User: The target is Killer suppression protein, from bacteria: MEVLFATRKLQRRLNSMAELRKAYGDPMARKIALRLQQMSAARHLGDLRNLPGRWHELTGDLQDCLACDLAGPYRLIFRPTEESPPRSAGGGLDWSAVDSVTVTDIDDYH
The starting nanobody, numbered sequentially along its chain, is: QVQLQESGGGLVQAGGSLRLSCAASGRTSSINNVGWFRQAPGKEREFVATVSWIGDIPVYADFVKGRFTLSRDNAKNMVYLQMNSLKPEDTAVYYCGAGPGIVFSRSSEGYDYWGQGTQVTVSS

Co-folded model of the target and the binder:
Amino acid sequence: MEVLFATRKLQRRLNSMAELRKAYGDPMARKIALRLQQMSAARHLGDLRNLPGRWHELTGDLQDCLACDLAGPYRLIFRPTEESPPRSAGGGLDWSAVDSVTVTDIDDYH
Amino acid sequence: QVQLQESGGGLVQAGGSLRLSCAASGRTSSINNVGWFRQAPGKEREFVATVSWIGDIPVYADFVKGRFTLSRDNAKNMVYLQMNSLKPEDTAVYYCGAGPGIVFSRSSEGYDYWGQGTQVTVSS
Repeated sequence: MEVLFATRKLQRRLNSMAELRKAYGDPMARKIALRLQQMSAARHLGDLRNLPGRWHELTGDLQDCLACDLAGPYRLIFRPTEESPPRSAGGGLDWSAVDSVTVTDIDDYH
Repeated sequence: QVQLQESGGGLVQAGGSLRLSCAASGRTSSINNVGWFRQAPGKEREFVATVSWIGDIPVYADFVKGRFTLSRDNAKNMVYLQMNSLKPEDTAVYYCGAGPGIVFSRSSEGYDYWGQGTQVTVSS
């Protein structure tokens, strides 16, 4: 699946193991790398649903965004790259129809 | 600063098997992905398979269809491509490429370091 980054700054920080380690330390850097690789290797979002990492849709102000677990309280935030993403009959995202995502943030409740 | 050396190529009859090896040396901590590409005469370099040093998530081109298997030995900085059920269409020079990117690249442009290649010839 295509994995993009919301900004060039984010891309430089997240798509390099050296930059990841510098920004987050080694344990967090390895977890971020694993999640990005799971996303990149998947055919679409549907392939992620059954992988470790608690992949799920967000609500409220982050409607149409998704998250997965990192280390500790941190999570990786991303969205479908398409502005009007495909919907399931239940109103959520059609995960099997989303094959490009954009990483927007690493979030903590801190 | 990274050197790559392929080995294991040769001549094999259709239906046969070969195991390619890619040995990485130098500043291997600067690479995250090691991939195999191939190039037949008159064609562009084509993605075959890739795997990460960090995770164990292999990615294959669609034409592989379960015939090839990537594996790695991190202690030896080795990546292997087991090629089974070989066809004449698999005849090419096989290249090992390495790059720093975390997300997998299926394009040769995602890889900064290349070996010299190893010839695979599949006779009918």

Reply: All structures and binding outcomes here are predictions from modelled interfaces, not measurements.

User: What do the nanobody substitutions S52→P in CDR2 and I102→L in CDR3 do together?

Reply: They give a predicted loss, so the starting design remains the current lead. Proline cannot make serine's hydrogen bond to target Q37, and leucine loses isoleucine's packing against target L20, L36 and Q37. Either could be responsible.

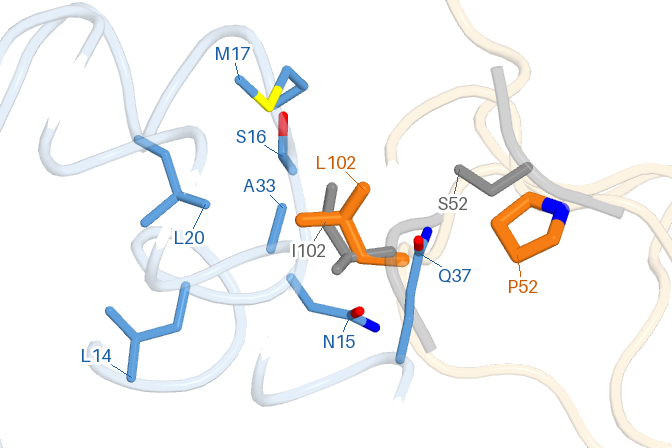
S52→P and I102→L near target N15, M17, A33 and Q37, with old side chains gray, new ones orange and target residues blue. The close-ups each come from a single predicted structure, whose polar contacts are dashed; the description keeps to bonds found in a majority of the models.

User: What about F104→I in CDR3?

Reply: The modelled interface improves, and this mutant becomes the current lead. Isoleucine gives up packing on target S40 but keeps the backbone hydrogen bond to it and still touches Q37 and A41. Binder I54 gains contact with target Q37, and binder V103 with target N15, so the smaller side chain may let its neighbors settle closer.

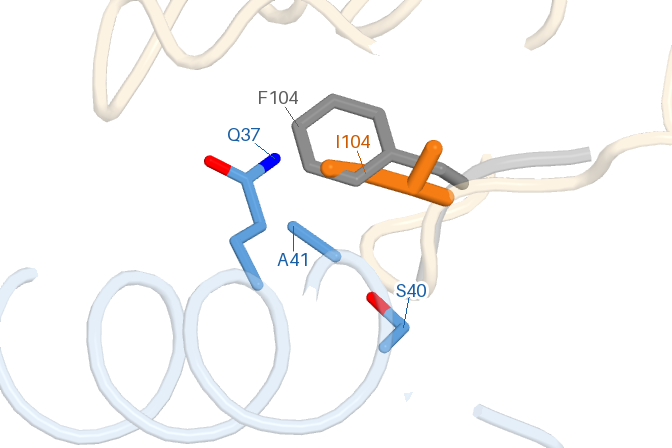
F104→I beside target Q37, S40 and A41.

User: And I104→Y?

Reply: The calculation disfavors it. Tyrosine restores packing on target S40, but binder I57 loses touch with target Q37. A ring here may crowd the target helix.

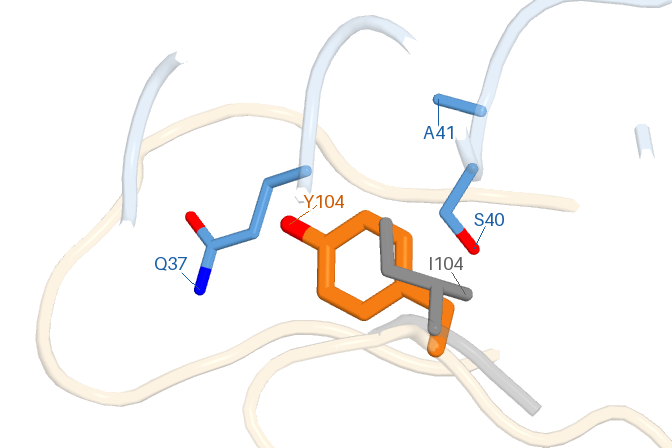
I104→Y beside target Q37, S40 and A41.

User: How does V103→T in CDR3 fare?

Reply: The prediction is essentially unchanged, and valine stays. Threonine, similar in shape, keeps the packing on target V3 and F5 and the backbone hydrogen bond to N15, while trading side-chain contact with N15 for S40.

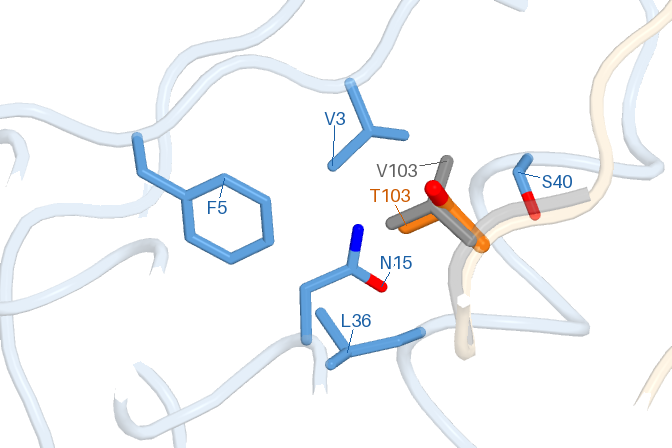
V103→T near target V3, F5, N15 and S40.

User: What if W53→T in CDR2 is paired with V103→L?

Reply: That is a predicted gain, and both enter the current lead. Leucine keeps target V3 and F5 and reaches L36 and S40 in place of packing on N15, plausibly filling a hydrophobic patch better. Neither residue at binder position 53 contacts the target steadily, but that substitution may still contribute.

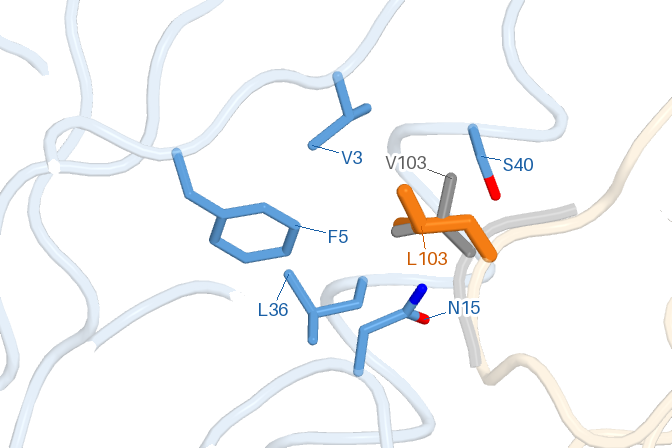
V103→L near target V3, F5, L36 and S40.

User: What happens with L103→F?

Reply: The modelled interface deteriorates sharply. Phenylalanine touches the same target residues as leucine, plus N15, but binder residues 102 and 103 both lose their backbone hydrogen bonds to N15. The ring probably pushes the loop out of position.

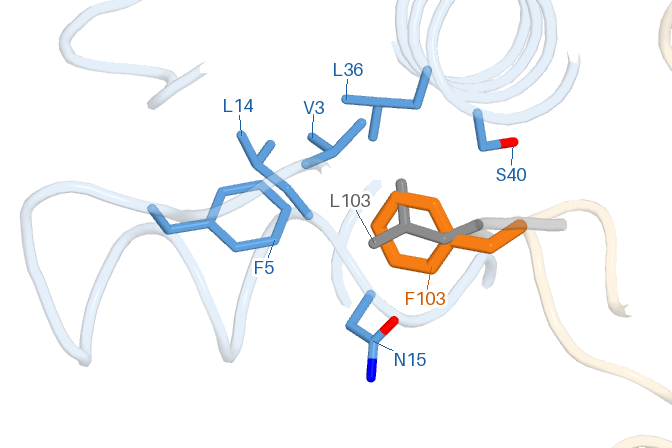
L103→F near target V3, F5, N15 and L36.

User: And I104→F, restoring the starting residue?

Reply: This mutant is disfavored by the calculation. Packing on target S40 returns, but binder R106 loses its hydrogen bond to the S40 backbone, and binder I54 leaves target M17. Again, a ring seems to cost contacts elsewhere.

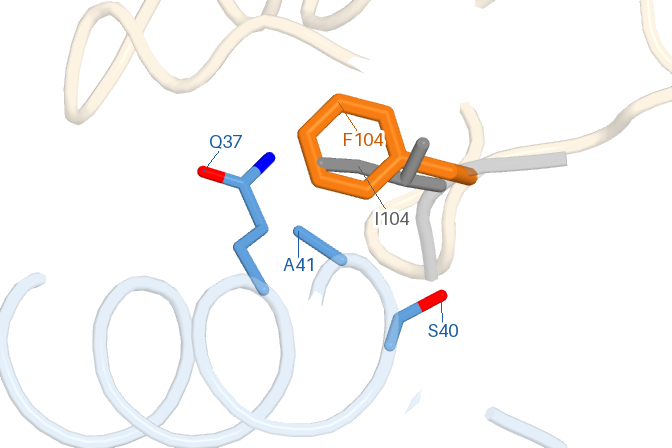
I104→F beside target Q37, S40 and A41.

User: What does L103→I do?

Reply: It comes out about level in the calculation, so leucine stays. Isoleucine preserves the packing on target V3, F5, L36 and S40 and the backbone hydrogen bond to N15, against which it also rests. Either branching pattern appears to fit.

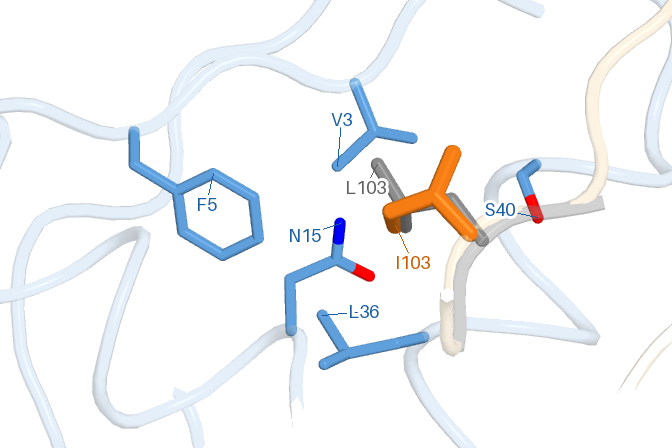
L103→I near target V3, F5, N15, L36 and S40.

User: How about I102→V with L103→Y?

Reply: The pair brings a large predicted loss. Valine retains isoleucine's target contacts, whereas tyrosine loses target V3 and S40 and leans on N15, keeping its backbone hydrogen bond. Given the phenylalanine result, the ring is the likelier cause, though this mutant does not isolate it.

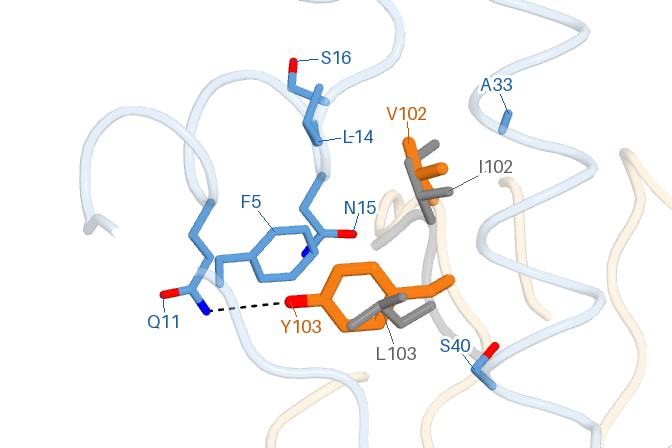
I102→V and L103→Y near target F5, N15, A33 and S40.

User: And L103→M?

Reply: The modelled interface deteriorates. Methionine packs against the same target residues as leucine, yet the backbone hydrogen bonds from binder residues 102 and 103 to target N15 disappear. Hydrophobicity alone seems insufficient, and the longer chain may displace the loop.

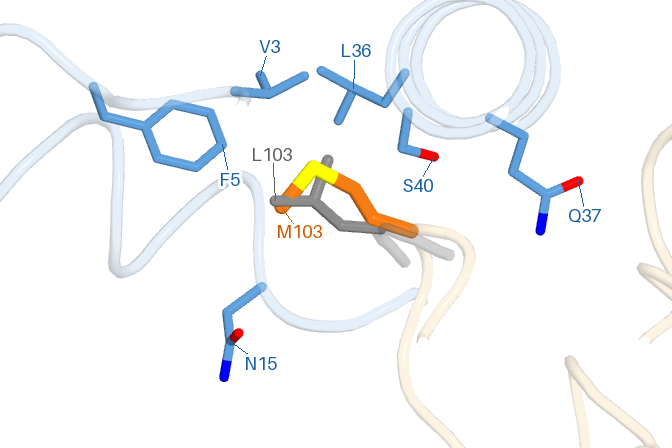
L103→M near target V3, F5, N15, L36 and S40.

User: What comes of R106→K in CDR3?

Reply: A predicted loss follows. Arginine hydrogen-bonds to the backbone of target S40 and A41 at the end of a helix, while lysine finds no stable contact. The charge is the same, so arginine's reach and multiple hydrogen-bond donors probably matter.

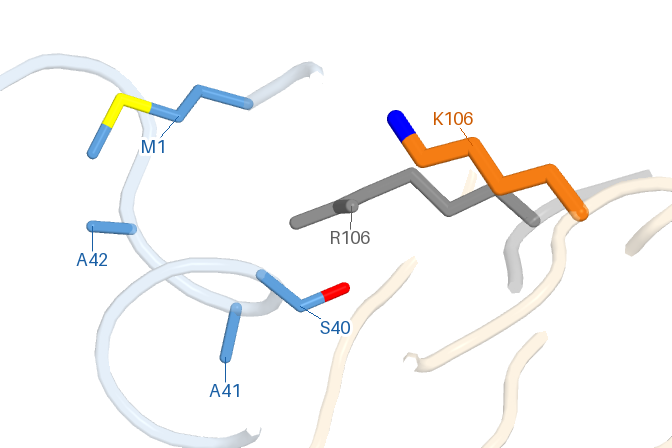
R106→K near target S40, A41 and A42.

User: What about I54→L in CDR2 together with I104→V?

Reply: The calculation disfavors the combination. Leucine at 54 keeps target Q37 but loses M17 and A33. Valine at 104 retains isoleucine's contacts and adds packing on target S40. The lost hydrophobic contacts suggest position 54, but the effects cannot be separated.

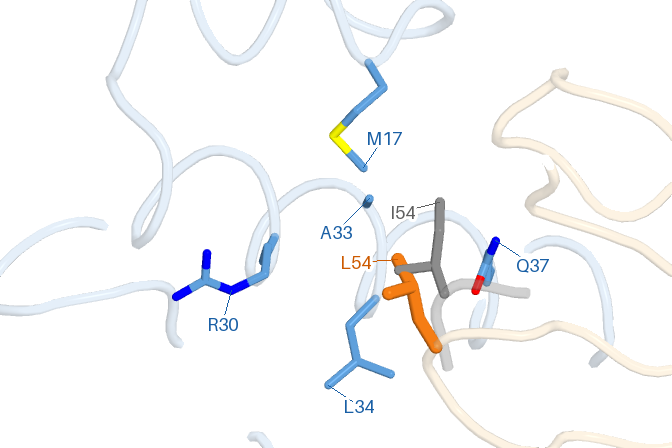
I54→L near target M17, A33 and Q37.

User: How do G101→N and I104→N, both in CDR3, fare?

Reply: The modelled interface deteriorates badly. N101 rests against target N15, which glycine only grazed, and binder I102 gains a backbone-to-backbone hydrogen bond there. However, N104 has no lasting target contact, binder I57 loses target Q37, and binder L103 and R106 lose target S40. A polar residue at 104 may loosen this whole side, though N101 could share the blame.

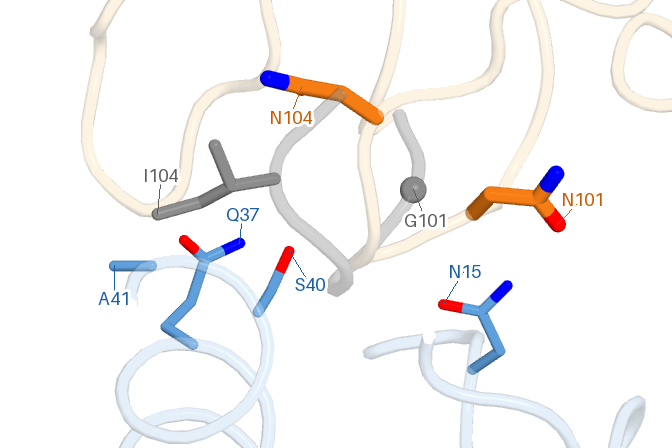
G101→N and I104→N near target N15, Q37, S40 and A41.

User: What does G55→T in CDR2 do?

Reply: It is favored by the calculation and joins the current lead. Glycine offered only a backbone hydrogen bond to target Q37, whereas threonine bonds to Q37 through its side chain and packs against target L34. That apparently outweighs binder I54 losing target M17 and Q37, and binder I104 losing target A41.

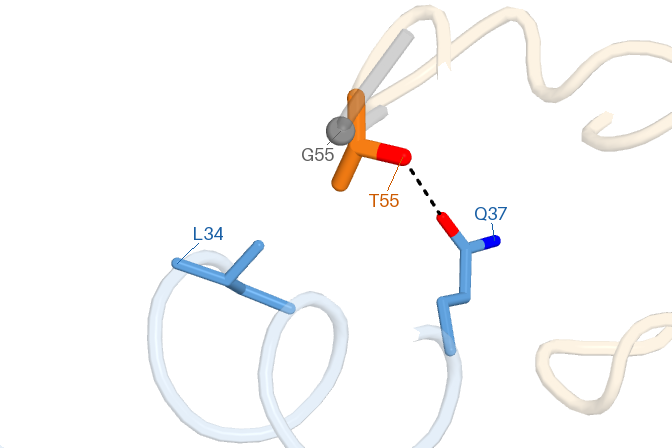
G55→T beside target L34 and Q37.

User: And I102→L with R106→L?

Reply: The predicted loss is large. L102 loses the backbone hydrogen bond to target N15 and the packing on S16, L20 and L36. L106 cannot replace arginine's bonds to the target backbone, and binder I54 shifts from target A33 to M17. Both substitutions plausibly hurt.

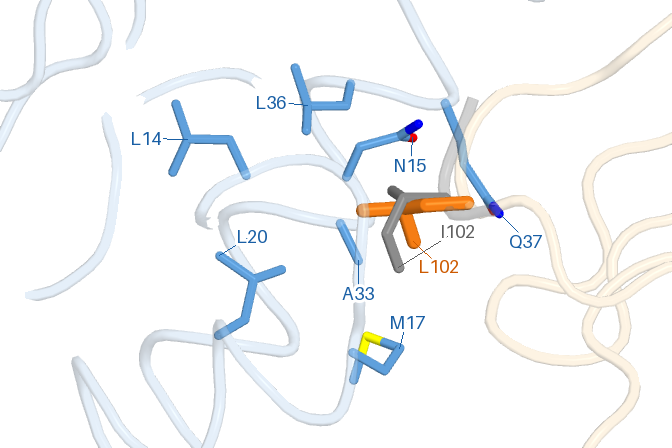
I102→L near target N15, M17, L20, A33 and L36.

User: What about V59→I in CDR2?

Reply: The calculation disfavors this mutant. Both side chains rest on target A41. Binder I104 gains packing on target S40, but binder L103 loses it, and binder R106 loses its bond to the A41 backbone. The extra bulk may nudge CDR3 aside.

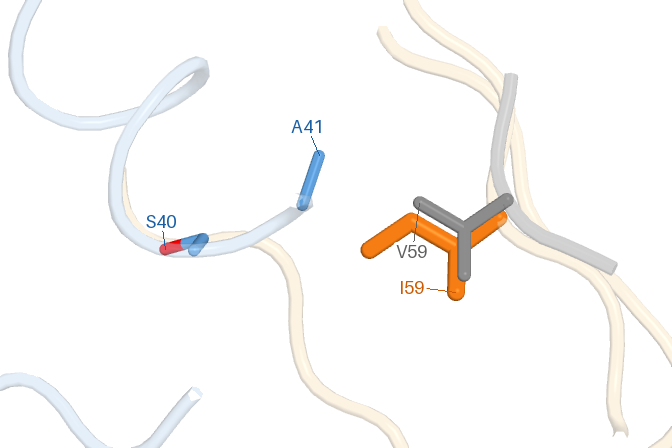
V59→I beside target S40 and A41.

User: How does G101→S do?

Reply: There is no appreciable predicted change, so glycine stays. Serine adds a hydrogen bond to target N15, where glycine made only glancing contact. The bond may merely replace one to water.

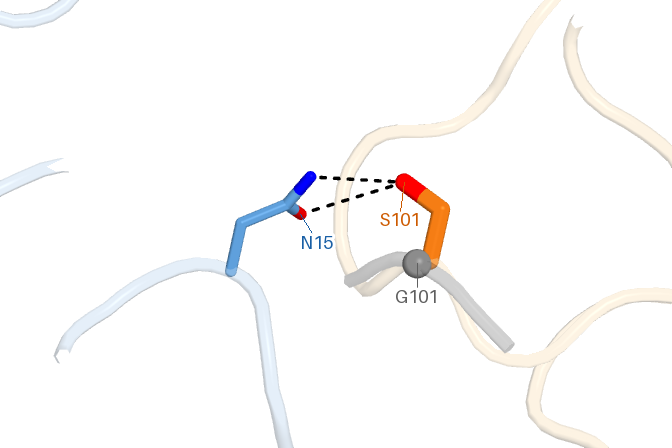
G101→S beside target N15.

User: And I102→Y?

Reply: It gives a large predicted loss, and the binder can no longer be placed with confidence. Isoleucine nestles among target N15, S16, M17, L20, A33 and L36, with backbone hydrogen bonds to N15 and Q37. Tyrosine is probably too large for that pocket, but its contacts cannot be read reliably.

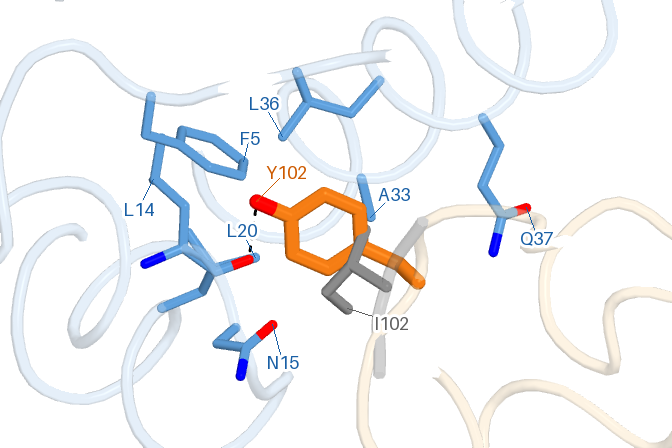
I102→Y near target N15, L20, A33, L36 and Q37.

User: What does S52→A do?

Reply: The modelled interface deteriorates. Alanine touches target Q37 but lacks serine's hydrogen bond to it. Binder T55 gains contacts with Q37 and binder I104 regains target A41, while binder I54 loses target A33 and binder I57 loses Q37. The serine hydroxyl seems to help position CDR2.

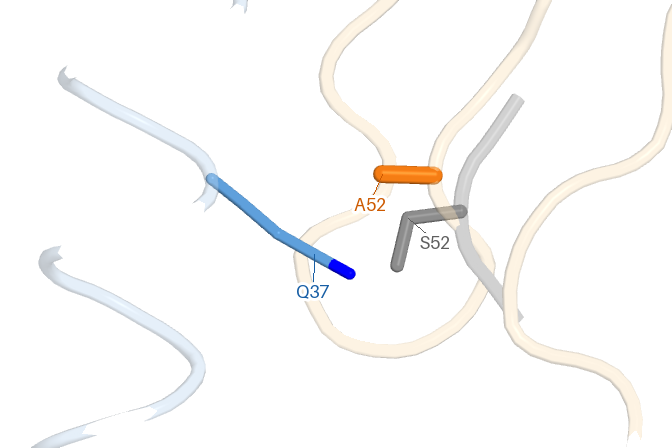
S52→A beside target Q37.

User: Which design is best overall, and what does this target want?

Reply: The best carries W53→T, G55→T, V103→L and F104→I, with a confidently modelled interface and a large predicted gain over the start: QVQLQESGGGLVQAGGSLRLSCAASGRTSSINNVGWFRQAPGKEREFVATVSTITDIPVYADFVKGRFTLSRDNAKNMVYLQMNSLKPEDTAVYYCGAGPGILISRSSEGYDYWGQGTQVTVSS

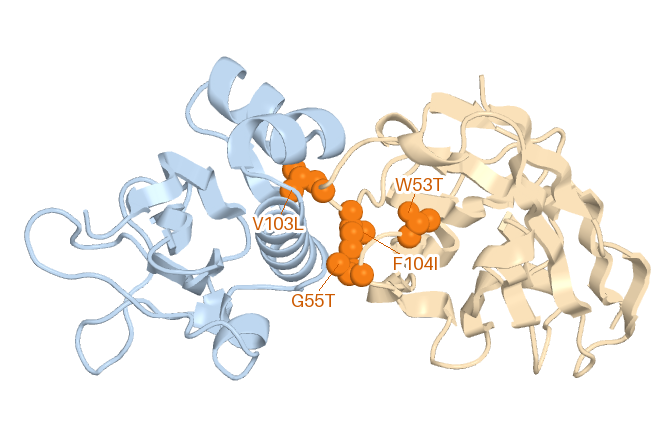
The final complex, with the target pale blue, the binder pale orange and side chains that differ from the start as orange spheres.

The predictions favor branched aliphatic side chains at the center of CDR3: isoleucine at 102 in the pocket around target M17, L20, A33 and L36, leucine or isoleucine at 103 against target V3, F5 and L36, and isoleucine at 104 against target Q37. Their backbone hydrogen bonds to target N15, Q37 and S40 appear worth preserving, as do those from binder R106 to the backbone of target S40 and A41.

In CDR2, the predictions favor small hydroxyl side chains, S52 and T55, bonding to target Q37, with T55 also covering target L34. Binder I54, I57 and V59 supply packing on target A33, Q37, Q38 and A41.

The calculation disfavors aromatic rings at binder positions 102 to 104, methionine at 103, isoleucine at 59, lysine at 106 and loss of the hydroxyl at 52. Leucine at 54 or 102 and asparagine at 104 are suspect too, though they appear only in paired substitutions.